User: The target is a carrier domain-containing protein from Streptomyces, possibly just one domain of it.

Target sequence: MAQNASALQADLVPAVVHQVIRLVAPQAPQRLQSDHQLIGDLGFHSLALAELGFTLEDLFRLDSITPERAMALRTVEDIVDLIENALAENAAELPATAEVETVCAQYGTTWNPAA

Starting binder: QKKKKKSKKSKKYRRKFKERLLEIIEMYINFFVEKLKEFLYLKRNGGDPEVTKEVFEQIVKYFDFFLDNFKPIIKFLLND

Where does this binder sit?

Advisor: Its two helices cover a site running from target S46 and L47, past F54 and the acidic E51, E57 and D58, to P67, E68 and M71. Its lysine-rich N-terminal loop reaches target Y107. All structures and binding effects here come from computation, not from experiment.

User: The first round makes the replacement I24L in the binder's helix 1. What happens?

Advisor: It is predicted to bind better and becomes the baseline, the design that later replacements build on. Both side chains rest against target F54, so leucine's different branching may simply fit that ring better.

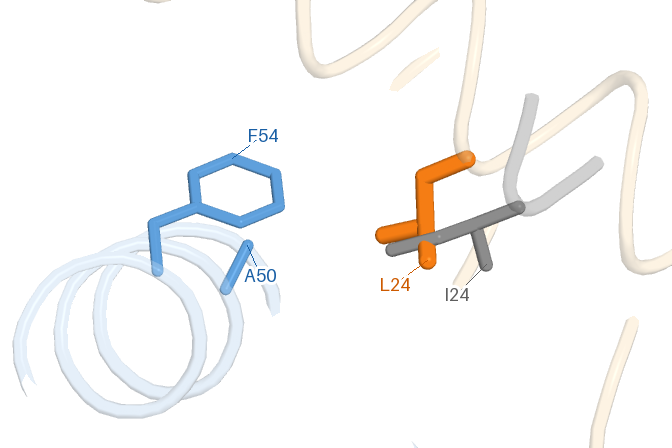
I24L near target A50 and F54, with the old side chain gray, the new one orange and target residues blue. Each close-up shows one of several predicted models, with close polar atoms joined by dashes; the text counts only contacts that most of the models share.

User: What about Q1S in the loop, with M27K and L36I in helix 1?

Advisor: Predicted binding is unchanged, so the baseline stays. Binder K27 keeps methionine's contact with target S64 and adds a hydrogen bond to it, with no net benefit for the set. Positions 1 and 36 make no lasting target contact.

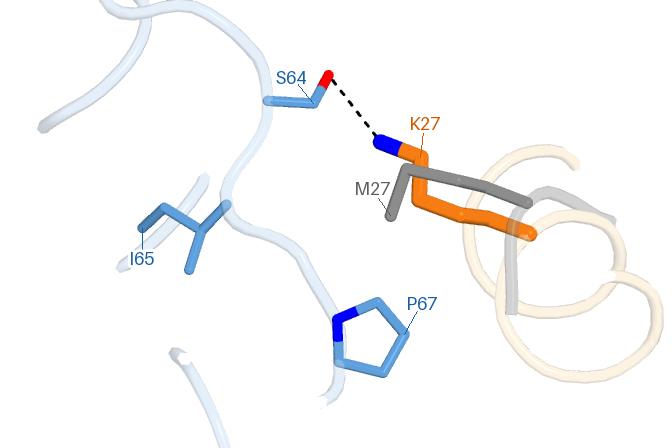
M27K beside target S64, I65 and P67.

User: Next come K2I in the loop, and D68Q and N69H in helix 2.

Advisor: These are predicted to be helpful and are carried forward. Binder H69 preserves asparagine's hydrogen bonds with target S46 and also lays its ring against that residue. Position 68 only grazes the same serine, and position 2 stays free. The added packing may matter, but no replacement is isolated.

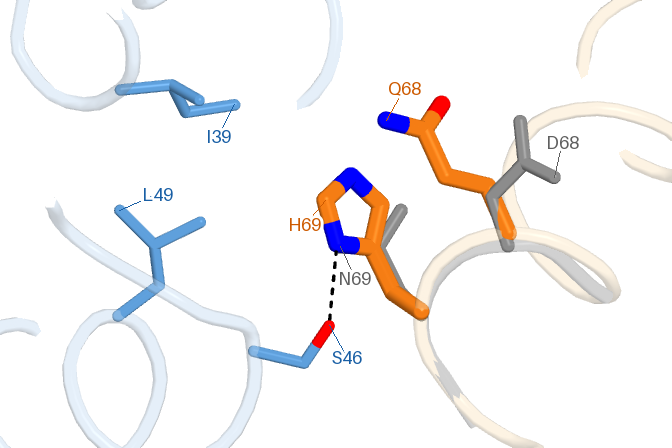
N69H and D68Q near target I39, S46 and L49.

User: How do Q1S and K3L in the loop fare with K61Q in helix 2?

Advisor: They are predicted to be harmless but no help, and are dropped. Binder S1 gains a hydrogen bond to target E51, which L3 brushes, while binder S7 loses one to the backbone of target Q106. Position 61 still just skims target M71. The gains and losses may cancel.

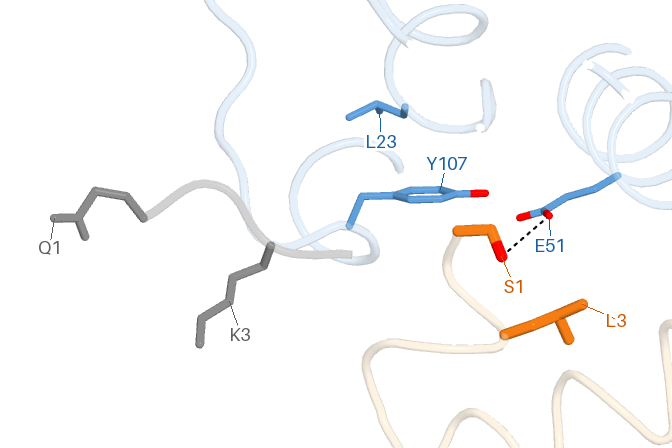
Q1S and K3L near target L23, E51 and Y107, with the old binder overlaid on the new pose.

User: And K3L with L22V in helix 1 and K71P in helix 2?

Advisor: Predicted binding is greatly improved, making this the baseline. None of these positions holds a steady target contact before or after. Elsewhere, binder Y28 gains a hydrogen bond to the backbone of target I65 and contact with T66, though binder S7 and H69 each give up a hydrogen bond. The effect may be indirect, through how the helices settle.

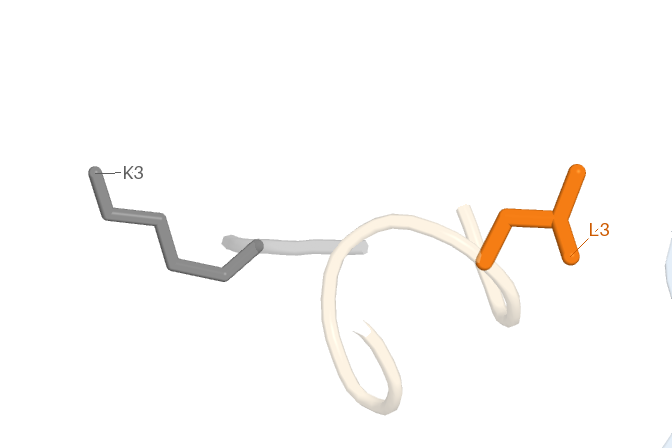
K3L, with the old binder overlaid on the new pose and no target residue close enough to draw.

User: What do L21F and M27F in helix 1 do alongside F65R in helix 2?

Advisor: The design is predicted to bind much more weakly and is discarded. The binder sits differently: R65 leaves phenylalanine's place on target A70 and M71 for a salt bridge with E51 and backbone hydrogen bonds to L23 and V24. Binder F27 moves from target S64 to S46, L47, A50 and P67, while position 21 stays on F54. Putting a charge on a nonpolar patch could contribute, as could the added rings.

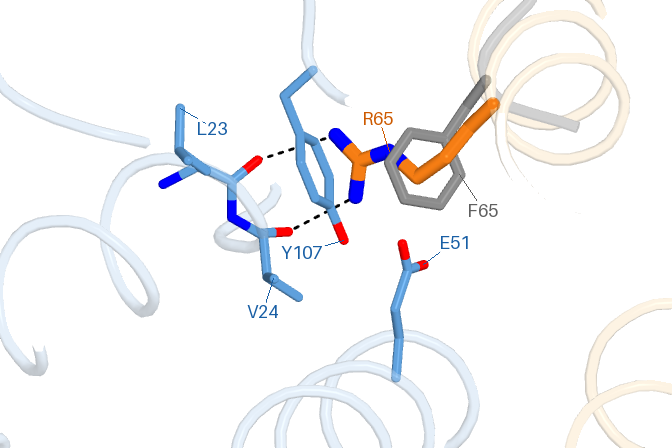
F65R with target L23, V24, E51 and Y107, the old binder overlaid on the new pose.

User: Suppose helix 1 takes F17Y and R20A, and helix 2 takes I73L.

Advisor: That is predicted to be severely damaging, and the baseline stands. In the baseline, binder F17 lies against target E51 and F54, R20 touches F54 and forms salt bridges with E57 and D58, and I73 meets S46. The variant cannot be placed reliably, so its contacts are unknown. Alanine cannot form those salt bridges, a plausible but unproven cause.

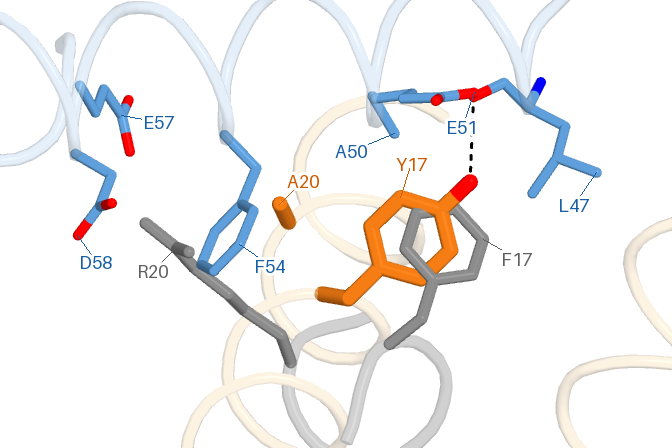
F17Y and R20A near target E51, F54, E57 and D58.

User: What about K6W alone, in the loop?

Advisor: It is predicted to be advantageous and joins the baseline. Lysine touches target Y107, whereas tryptophan finds no steady partner. However, binder L3 now settles against target L47, A48 and E51, so the benefit may come from a rearranged loop.

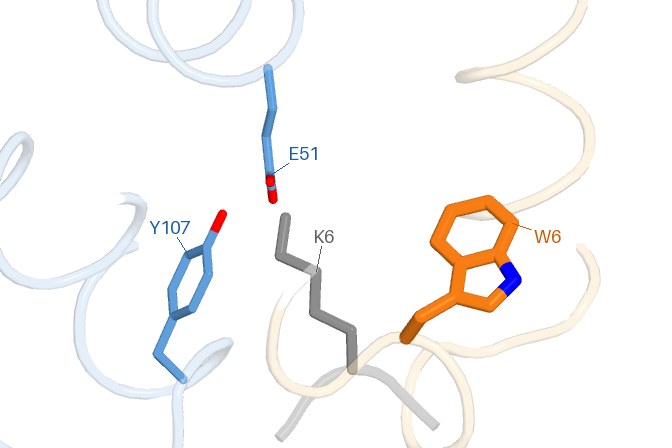
K6W near target E51 and Y107.

User: Does K16D in helix 1 matter?

Advisor: The replacement is predicted to be tolerated, without a gain, and is not kept. Neither side chain engages the target, which probably explains why reversing the charge matters so little.

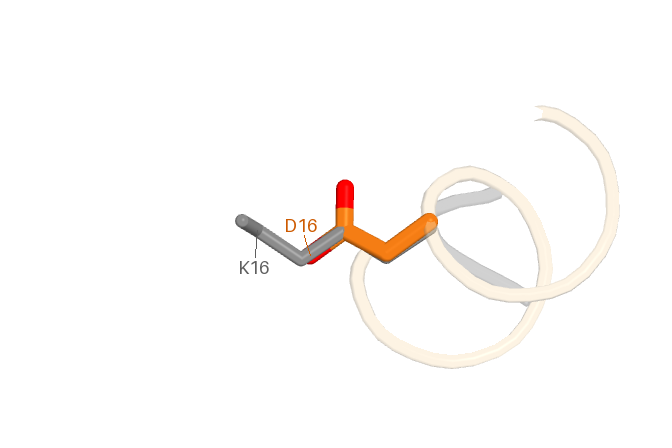
K16D, with no target residue near enough to show.

User: And K4E, in the loop?

Advisor: Predicted binding is reduced, so lysine stays. Binder K4 donates hydrogen bonds to the backbone of target R22, L23 and A25. Glutamate cannot donate to those carbonyl oxygens and loses its hold. Binder L3 also slips off target A48 and E51, suggesting that K4 anchors the loop.

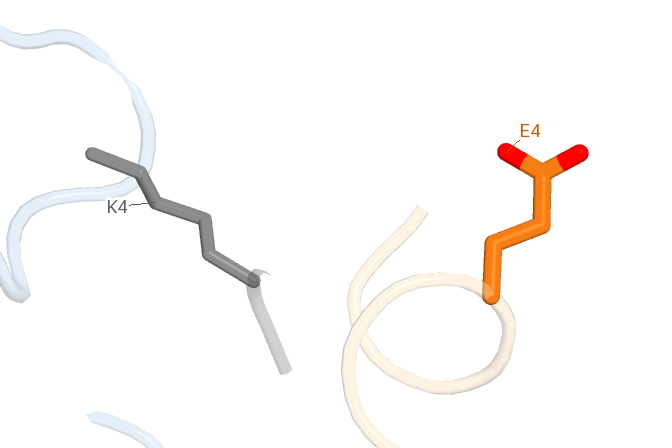
K4E, with the old binder overlaid on the new pose and no target residue within drawing range.

User: How does Y28L in helix 1 turn out?

Advisor: It is predicted to bind worse and is set aside. Binder Y28 hydrogen-bonds to the backbone of target I65 and covers T66 and P67. Leucine, shorter and without a hydroxyl, keeps only the P67 contact.

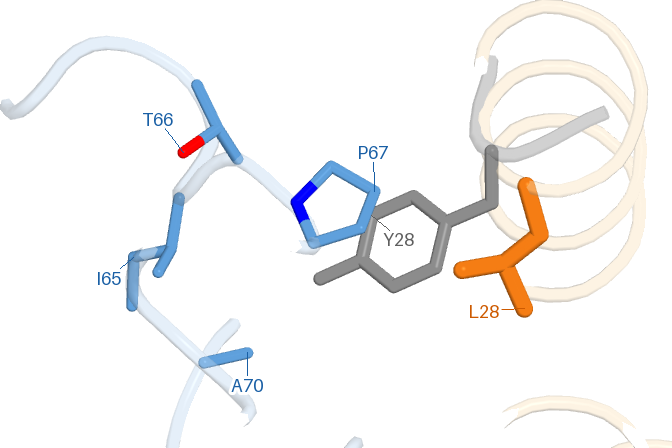
Y28L beside target I65, T66, P67 and A70.

User: This round combines Q1S and M27K with P72M in helix 2.

Advisor: The combination is predicted to be harmful and is not adopted. Binder M72 extends proline's contact with target S46 to H45 and L47, and K27 adds a hydrogen bond to the backbone of target I65. But position 1 moves from target H45 to V24, and binder L3 and K4 lose contacts. P72M is a suspect, since the other replacements appear in a neutral round, though on an earlier baseline.

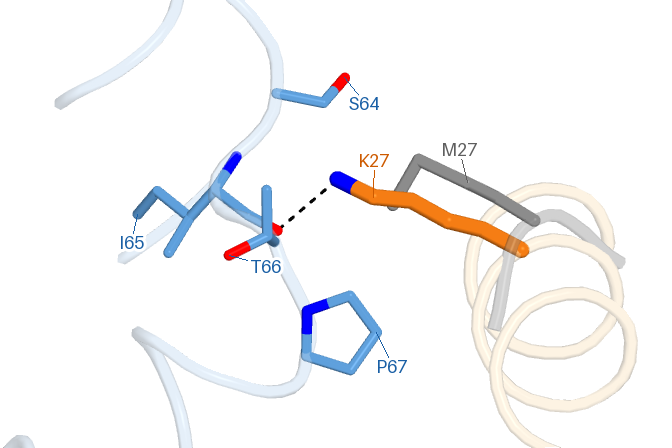
M27K near target S64, I65, T66 and P67.

User: What if binder position 28 takes methionine, Y28M?

Advisor: This is predicted to bind more weakly, so tyrosine remains. Methionine loses the hydrogen bond to target I65 and the T66 contact, and only grazes P67. As with leucine, hydrophobicity alone seems a poor substitute for a ring bearing a hydroxyl.

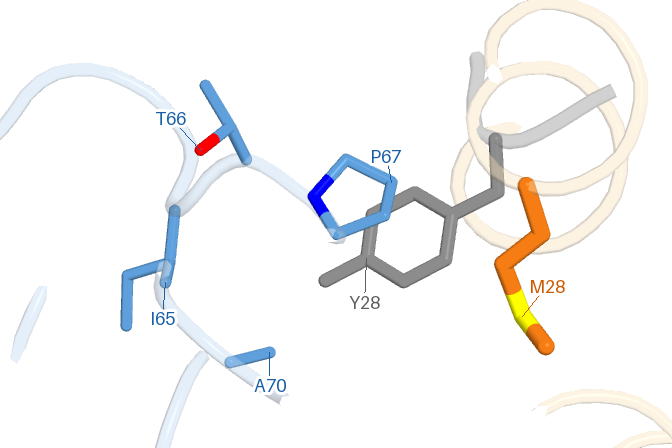
Y28M beside target I65, T66, P67 and A70.

User: Consider F17L and F31R in helix 1, with H69F in helix 2.

Advisor: Predicted binding is sharply reduced, and all are dropped. Binder L17 keeps target F54 but loses E51. Binder R31 stays on target T66 and P67 and adds a salt bridge with E68, while F69 still meets target S46 but cannot hydrogen-bond through its side chain. Binder L3 loses its contacts too. The blame cannot be divided, but the salt bridge does not rescue the set.

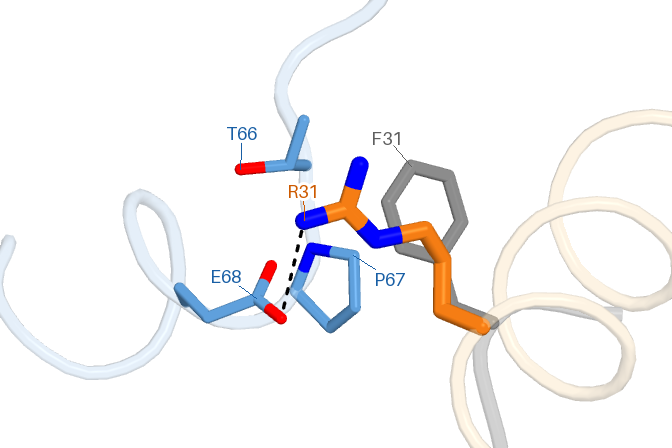
F31R near target T66, P67 and E68.

User: What does K5L do in the loop?

Advisor: Predicted binding is unchanged, and the baseline keeps lysine. Either side chain leans on target Y107, suggesting that a hydrocarbon stretch is enough there. Binder Y13 loses its hydrogen bond to target E51 at no evident net cost.

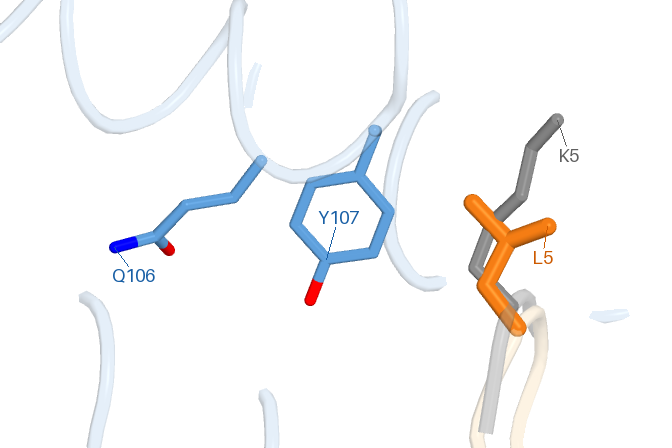
K5L beside target Q106 and Y107.

User: And F65L in helix 2?

Advisor: It is predicted to be very harmful and is left out. Binder F65 spans target A70 and M71, while leucine reaches only M71. The broad ring probably fills this nonpolar patch better.

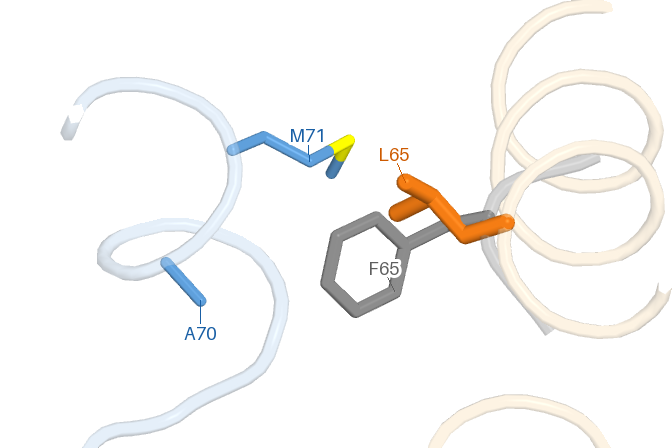
F65L against target A70 and M71.

User: How about F17V in helix 1?

Advisor: The variant is predicted to bind worse, so phenylalanine stays. Valine appears too short to reach target E51 and F54, and loses both. The loop also shifts, costing binder K4 its hydrogen bonds to target R22 and A25.

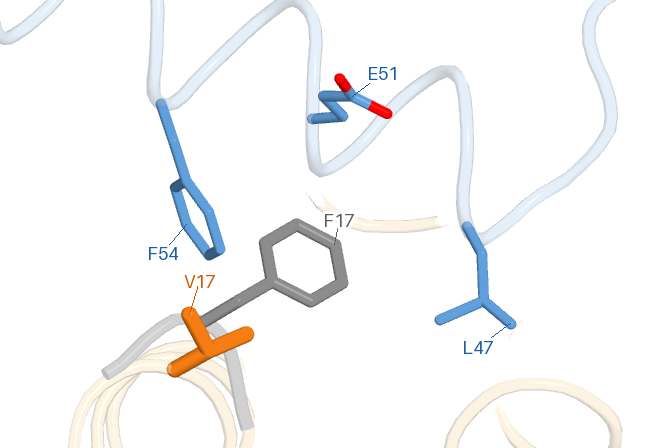
F17V near target L47, E51 and F54.

User: What happens with F65V in helix 2?

Advisor: That is predicted to be damaging, and the baseline holds. Valine keeps target M71 but loses A70, and binder Y28 lets go of target I65 and T66. This again suggests a need for the ring, though the contacts do not explain why valine costs less than leucine.

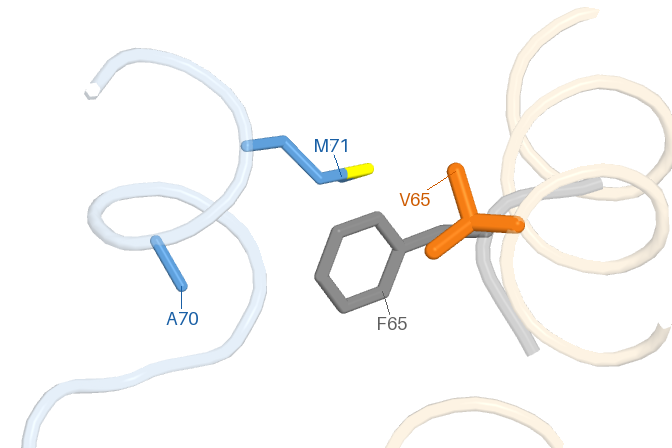
F65V against target A70 and M71.

User: Which design is best overall?

Advisor: The baseline from the K6W round, which also carries K2I, K3L, L22V, I24L, D68Q, N69H and K71P. It is predicted to bind far more tightly than the start, with a confidently modelled interface.

Final sequence: QILKKWSKKSKKYRRKFKERLVELIEMYINFFVEKLKEFLYLKRNGGDPEVTKEVFEQIVKYFDFFLQHFPPIIKFLLND

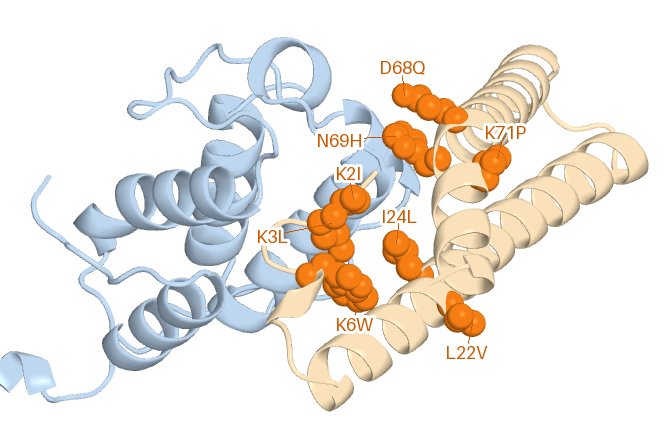
The whole final complex, with the target pale blue, the binder pale orange and side chains that differ from the start as orange spheres.

User: So what does this target want from a binder?

Advisor: The predictions most clearly favor aromatic side chains at binder positions 17, 28 and 65: phenylalanine against target E51 and F54, tyrosine reaching the I65 backbone across T66 and P67, and phenylalanine over A70 and M71. They also favor leucine at binder position 24 against target F54, and lysine at 4 for the target backbone around R22 to A25. Tryptophan at binder position 6 seems to help indirectly, seating L3 against the target.

Binder R20, paired with target E57 and D58, F31 on target T66 and P67, and H69 at target S46 look worth keeping, though they change only in groups. Binder positions 5 and 16 tolerate the replacements tried. The predictions argue against swapping the key rings for aliphatic side chains, placing an acid at binder position 4, or assuming that an extra hydrogen bond or salt bridge makes a better design.